# Side-chain swaps in a minibinder designed against EspC

The target was the excreted virulence factor EspC (type VII ESX, diderm) from Actinomycetes.

Target sequence: MATDWADVVTRYRDGAELPSMPGARTLKVTGADDGYIYVSHRLWQDKITRAHLEKAMTLLDEGKMTRNYGDVIDHYRTYIADERPTTAATILKDLGYLD

Starting binder sequence: SEEEEVKREIERFKAIAELIREAKRLYGEGSPEVKRLRREVRRVGRKIVRLILAHNKEEAEDAVDWMSEIVEDDKFINIMIEVLRRN

Modelled complex:
């Protein structure tokens, strides 16, 4: 079942530090709102679009995208958007969608 | 430092991306001004990618995704992907 975006906002609006795979780095989530999850990278800041993540969640729940982190990046670029697939995968893993 | 150099180039990239938007509005998509700015932003983008790639391929891929979203240049992402493949 796809996660309700209100629960996503609740999870991230006060910030989070997520393990980024591989390399044991962390992704710093700085907030969330009705349209985006906001993130800070080491050298720049970024946001991930709600519509993109919700589409990925749906495809993952339906079995139409791989749950394997190493393979999901190419699937995300193909089925969702050619933008921020690694950051999106880190968030999807934190939300329980990836293995 | 190398980190300071990357940060300077990122600010330069942002500035050129904004200049491209203005040049399109003022001079038109096919103008020499837009073409020149696109050549420059591609040069800066390649430098950013090479500097980051020397230490972290995943971070370089993320930077390509970010830059490609904010620049108005249809050819930008394919040029950066070529840099990622060759290094």
């Amino acid at each position: 079942m796809a996660t309700d975006w209100a629960d996503v906002v609740t999870r991230y609006r006060d910030g989070a530090e997520l393990p980024s795979m591989p390399g044991a780095r962390t992704l710093k989530v700085t907030g969330a709102d009705d349209g985006y999850i906001y993130v800070s990278h080491r050298l720049w800041q970024d946001k991930i679009t709600r519509a993109h993540l919700e589409k990925a969640m749906t495809l993952l729940d339906e079995g139409k995208m791989t749950r394997n982190y190493g393979d999901v990046i190419d699937h995300y670029r193909t089925y969702i958007a050619d933008e921020r697939p690694t950051t999106a995968a880190t968030i999807l893993k934190d939300l329980g969608y990836l293995d | 430092s190398e980190e300071e150099e990357v940060k300077r180039e990122i600010e330069r990239f942002k500035a050129i991306a904004e200049l491209i938007r203005e040049a399109k509005r003022l001079y038109g998509e096919g103008s020499p001004e837009v073409k020149r700015l696109r050549r420059e932003v591609r040069r800066v983008g390649r430098k950013i990618v090479r500097l980051i790639l020397a230490h972290n391929k995943e971070e370089a891929e993320d930077a390509v995704d970010w830059m490609s979203e904010i620049v108005e240049d249809d050819k930008f992402i394919n040029i950066m992907i070529e840099v990622l493949r060759r290094n």

All structures were computed, and every statement about binding was inferred from those models rather than measured.

## Helix 3 and neighboring segments

The first variant, Asp62Ser in binder helix 3, was predicted to destabilize the complex relative to the starting design, which remained the parent sequence. The swap exchanged a carboxylate for a small hydroxyl group, but neither binder could be placed reliably on the target, so contacts offered no explanation.

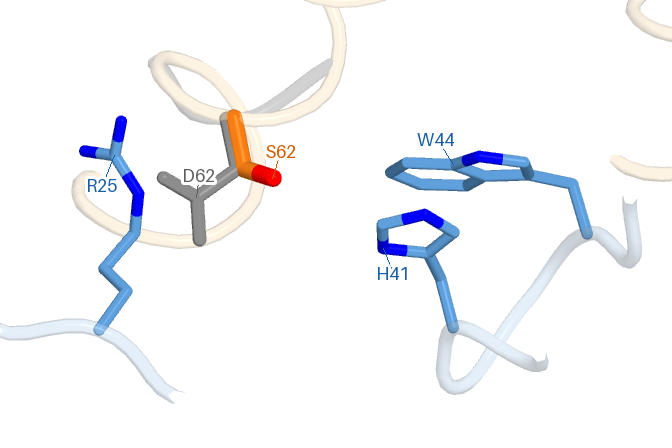
Asp62Ser near target Arg25, His41 and Trp44, with the old binder overlaid on the new pose (old side chain gray, new orange, target residues blue). These views use one predicted model apiece and draw its polar contacts as dashes; a bond that most other predictions lack is treated as absent in the text.

Trp66Ser, one turn along the same helix, gave weaker predicted binding and was dropped. The binding mode was again uncertain, so a cost from losing the large aromatic surface could only be inferred.

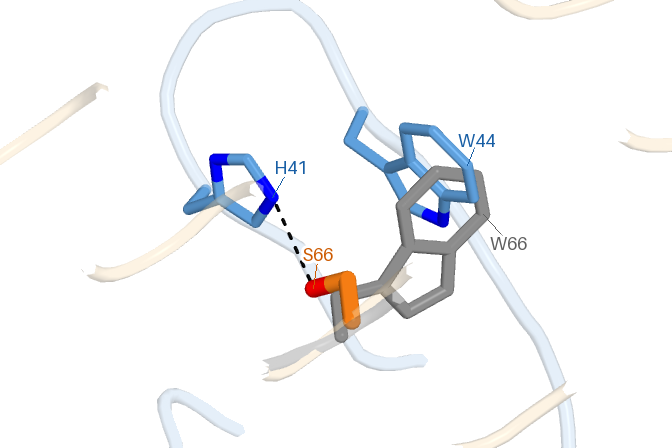
Trp66Ser with target His41 and Trp44.

Trp66Val combined with Ile77His in helix 4 was predicted to destabilize the complex. No dependable pose emerged, and the effects of the two swaps could not be separated. The parent sequence was retained.

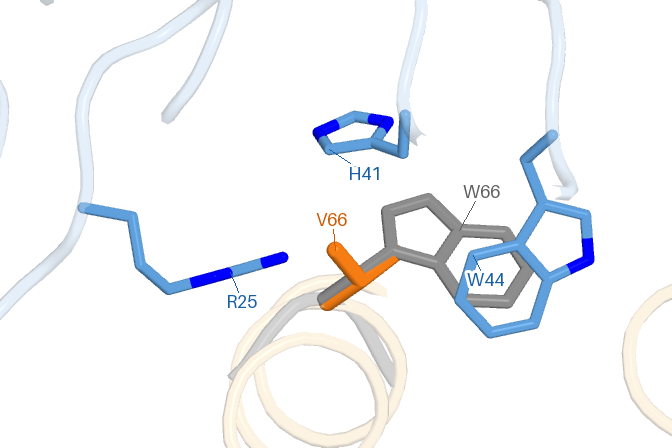
Trp66Val with target Arg25, His41 and Trp44.

Ala63Ile and Trp66Ile, both in helix 3, left predicted binding about the same and were not adopted. This variant did take a defined pose, with Ile63 against target Trp44 and Ile66 against target His41 and Trp44. Such branched hydrocarbons suit aromatic surfaces, although here they brought no net gain.

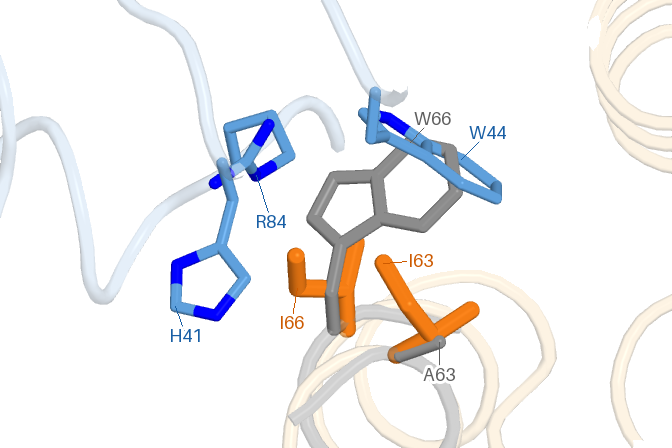
Ala63Ile and Trp66Ile with target His41, Trp44 and Arg84.

With Lys7Leu in helix 1 and Asn56Arg in the loop before helix 3, predicted binding was weaker, and neither swap was kept. The pair removed one positive charge and added another, but without a reliable pose the cause of the decline stayed unclear.

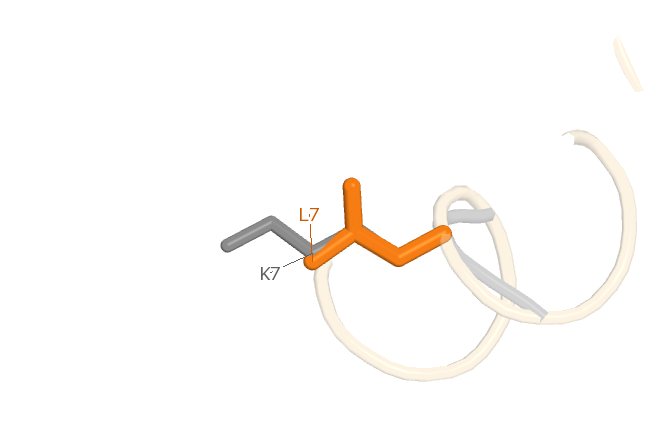
Lys7Leu, with no target residue near enough to be drawn.

Val6Arg in helix 1 was predicted to destabilize the complex and was set aside. A long, charged side chain replaced a compact hydrophobic one, but the binder's placement was too uncertain to link this to any contact.

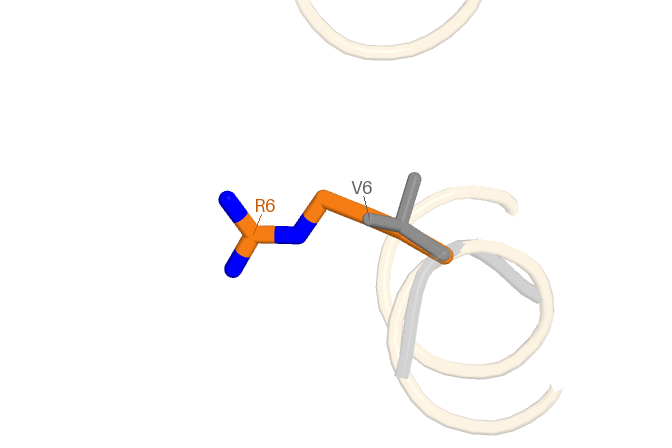
Val6Arg, with no target residue within drawing distance.

## The surface around target His41

Glu59Asp in helix 3 made predicted binding far stronger, and this variant became the parent sequence. The previously unsettled binder now had a defined pose, in which Asp59 rested against target His41 and formed a salt bridge with target Arg42. Aspartate carries the same charge on a side chain one methylene shorter, which may have positioned the carboxylate better in this particular sequence background.

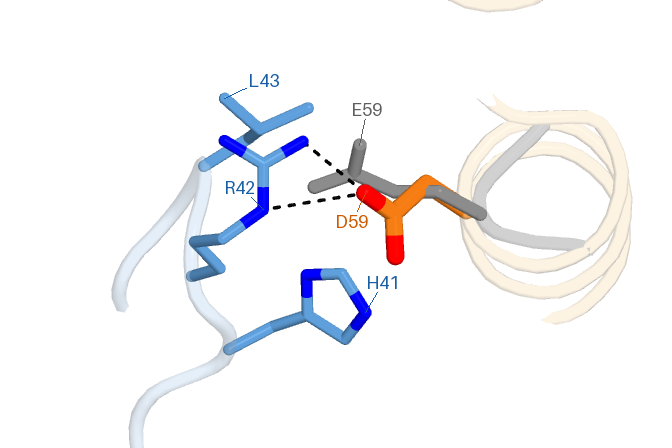
Glu59Asp with target His41, Arg42 and Leu43.

The helix 3 pair Trp66Ile and Ile70Trp was predicted to destabilize the complex greatly and was rejected. In the parent sequence, Trp66 lay against target Trp44 and hydrogen-bonded to target Asp46, while Ile70 contacted target Arg84. The variant had no reliable pose. Isoleucine cannot supply the indole's hydrogen bond, and tryptophan may have been too bulky at position 70, so either swap could have contributed.

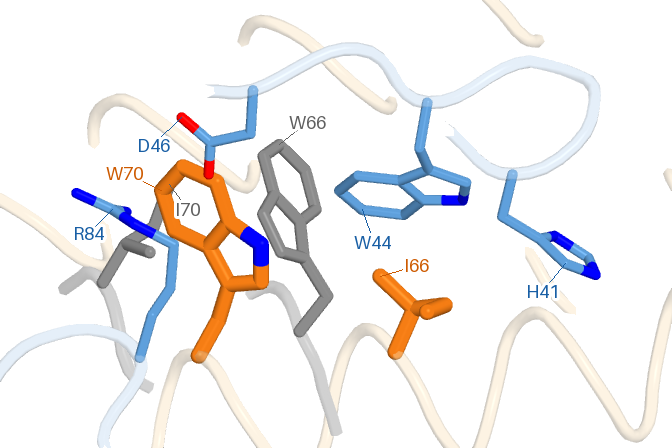
Trp66Ile and Ile70Trp with target His41, Trp44, Asp46 and Arg84.

When Lys7Tyr was combined with Asp62Glu, predicted binding was far weaker, and the parent sequence stood. Binder Lys7 had only grazed target Leu43, whereas Asp62 had formed a salt bridge with target Arg25 and both packed against and hydrogen-bonded to target His41. The variant could not be placed with confidence. Lengthening this closely engaged acid was a plausible cause, although the tyrosine could not be excluded.

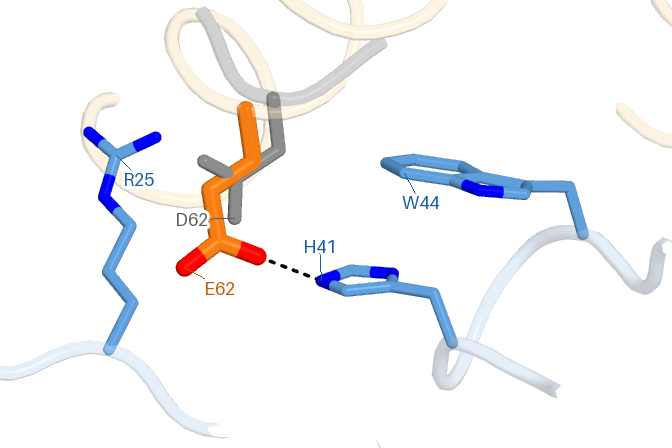
Asp62Glu with target Arg25, His41 and Trp44.

Asp59Asn sharply weakened predicted binding and was not kept. The pose in which Asp59 met target His41 and Arg42 gave way to an uncertain one. Because asparagine is similar in size but neutral, the result suggested that the negative charge facing Arg42 mattered.

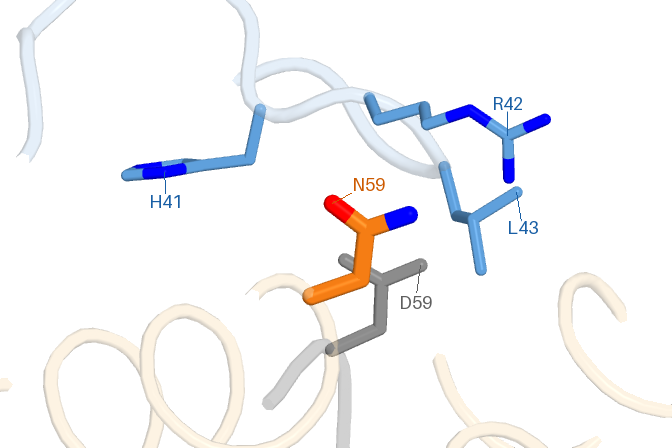
Asp59Asn with target His41, Arg42 and Leu43.

## The surface from target Glu83 to Thr87

Arg21His in helix 1, together with Glu69Val in helix 3, was predicted to destabilize the complex severely, and both were discarded. Binder Arg21 had formed a salt bridge with target Glu83, despite lying near the like-charged target Arg84. Binder Glu69 had packed against target Pro85 and Thr86, hydrogen-bonded to the side chain and backbone of Thr86, and shared a backbone hydrogen bond with Arg84. The variant lacked a dependable pose. Histidine is shorter than arginine and mostly neutral, and valine's side chain cannot accept hydrogen bonds, so both sites may have suffered.

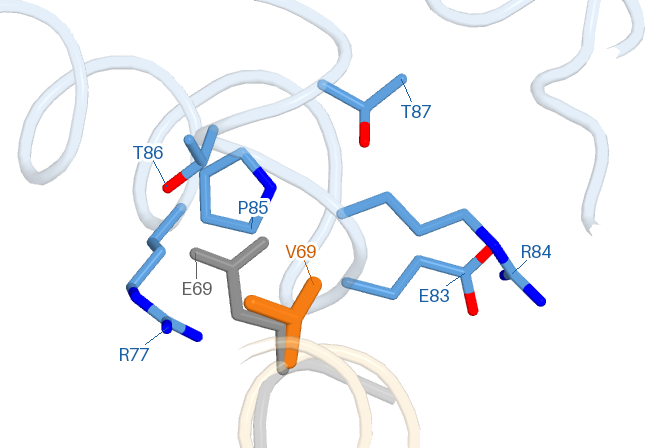
Glu69Val overlaid on the earlier pose, with target Arg77, Glu83, Arg84, Pro85, Thr86 and Thr87.

Glu69Asp was predicted to stabilize the complex and entered the parent sequence. Asp69 preserved the hydrogen bonds to target Arg84 and Thr86 and added others to the side chain and backbone of target Thr87. It packed against Arg84 and Thr86 rather than Pro85 and Thr86. The shorter acid probably fitted the hydroxyl and amide donors of this helical segment better. Elsewhere, binder Lys24 gained a salt bridge with target Asp82 and binder Arg21 settled against target Glu83, although binder Glu18 also approached that residue's like charge.

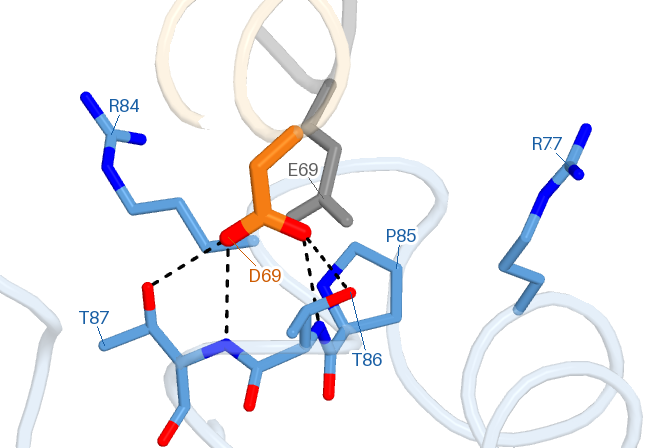
Glu69Asp with target Arg77, Arg84, Pro85, Thr86 and Thr87.

## The helix 3 face and its flanks

A variant carrying Asp59Glu and Glu61Leu in helix 3 showed stronger predicted binding and became the parent sequence. The restored Glu59 kept the contact with target His41 and the salt bridge with target Arg42, so either acid could serve in this background. Leu61 gave up a salt bridge with target Arg25 and only brushed that residue. These contacts did not explain the gain. Leucine may have favored the helix or eased crowding among its acidic side chains, but it was not tested alone.

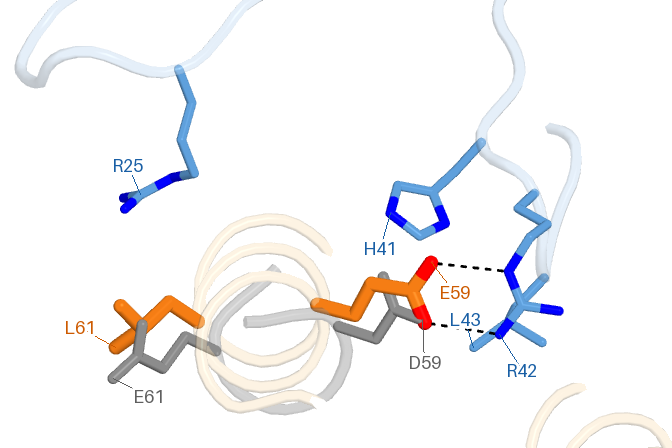
Asp59Glu and Glu61Leu with target Arg25, His41, Arg42 and Leu43.

Glu72Ala, in the loop after helix 3, was predicted to stabilize the complex and was carried forward. Glu72 had pressed a negative charge against target Asp82, and alanine retained the contact while presumably relieving the repulsion. The backbones of binder Ser68 and Asp69 also gained hydrogen bonds to target Arg77.

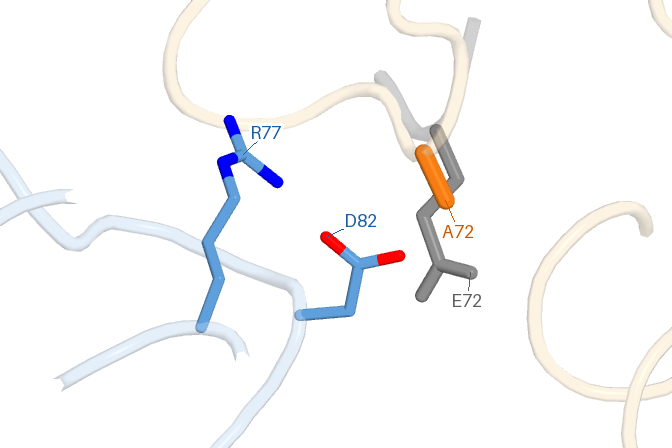
Glu72Ala with target Arg77 and Asp82.

For Arg21Trp in helix 1, predicted binding was weaker, so arginine was retained. Tryptophan still lay against target Glu83 but could not form the salt bridge, and the backbone hydrogen bonds from binder Ser68 and Asp69 to target Arg77 disappeared. These losses apparently outweighed the removal of like-charge pairings between binder Arg21 and target Arg84, and between binder Glu18 and target Glu83.

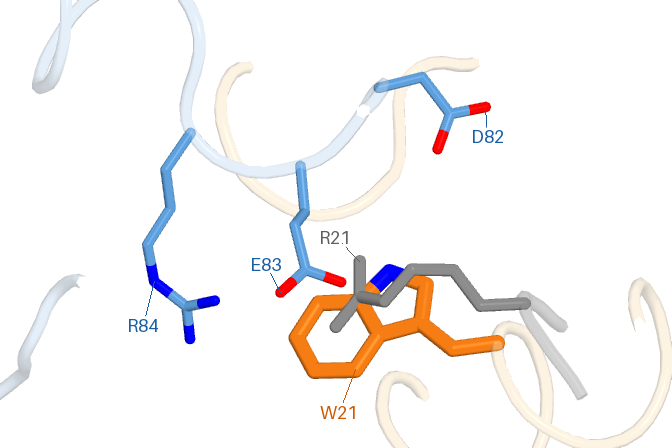
Arg21Trp with target Asp82, Glu83 and Arg84.

Lys24Arg in helix 1 with Trp66Leu in helix 3 made predicted binding far weaker, and neither was adopted. Arg24 maintained the salt bridge with target Asp82. Leu66 contacted target His41 and Trp44 but lacked tryptophan's hydrogen bond to target Asp46. Nearby packing also shifted: target Trp44 met binder Lys14 and Met67 in place of Asp62 and Ala63, and binder Glu59 no longer rested on target His41. This rearrangement pointed toward the loss of tryptophan as the cause, though the paired swaps left that unproven.

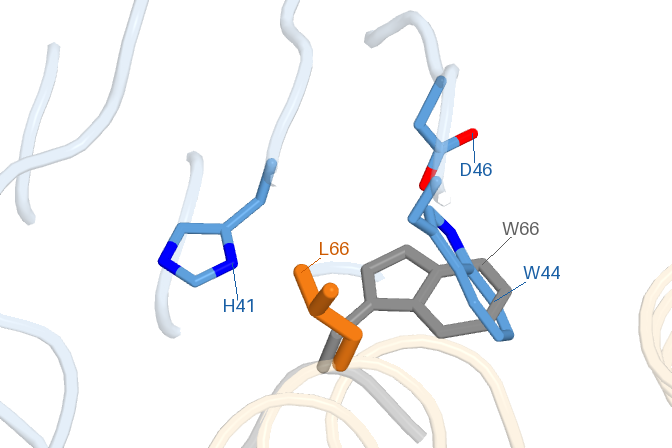
Trp66Leu with target His41, Trp44 and Asp46.

Val71Asp, in the loop after helix 3, was predicted to destabilize the complex and was dropped. Val71 had made only glancing contact with target Arg77. Despite its complementary charge, Asp71 found no lasting partner on the target, and the backbone hydrogen bonds from binder Ser68 and Asp69 to Arg77 were lost. Valine may have helped hold the end of the helix in position.

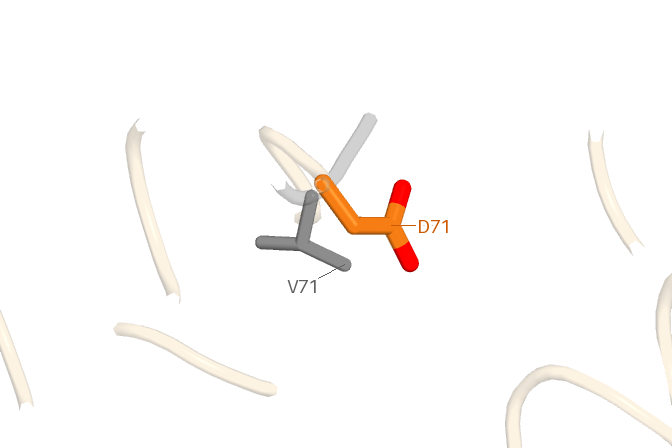
Val71Asp, with no target residue close enough to be shown.

## The interface as a whole

The best design in the series carried Glu61Leu, Glu69Asp and Glu72Ala, with position 59 back at its original glutamate. Its predicted binding was far stronger than that of the starting design, and its interface was modelled with confidence.

Final binder sequence: SEEEEVKREIERFKAIAELIREAKRLYGEGSPEVKRLRREVRRVGRKIVRLILAHNKEEALDAVDWMSDIVADDKFINIMIEVLRRN

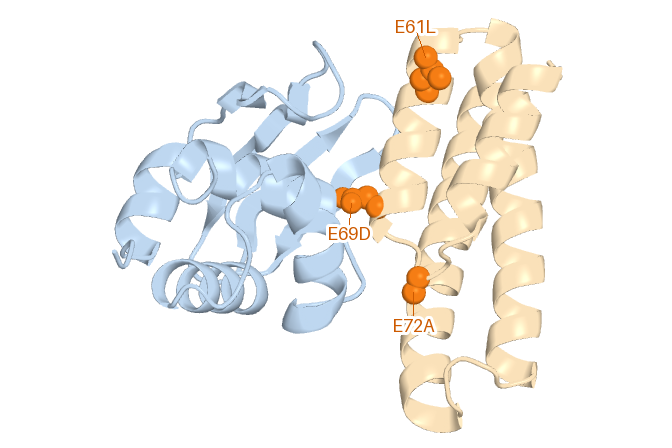
The final complex, with the target pale blue, the binder pale orange and side chains that differ from the start as orange spheres.

The predictions favored an acidic binder helix 3 as the main contact surface. This meant either acid at position 59 for target Arg42, Asp62 for target Arg25 and His41, and Asp65 as a further partner for Arg25. At position 69, aspartate was preferred to glutamate for hydrogen bonding to target Thr86 and Thr87. Binder Trp66 supplied both an aromatic surface for target Trp44 and a donor for target Asp46. Nonpolar binder residues Ile10, Ile52 and Ala63 covered the target's Leu43 and Trp44 patch, while Ile70 lay against target Arg84.

Opposite target Asp82 and Glu83, the models favored positive side chains at binder positions 21 and 24 and a small neutral one at 72. They disfavored neutralizing position 59, putting serine at 62 or 66, replacing Arg21 with tryptophan, and placing an acid at 71 or 72.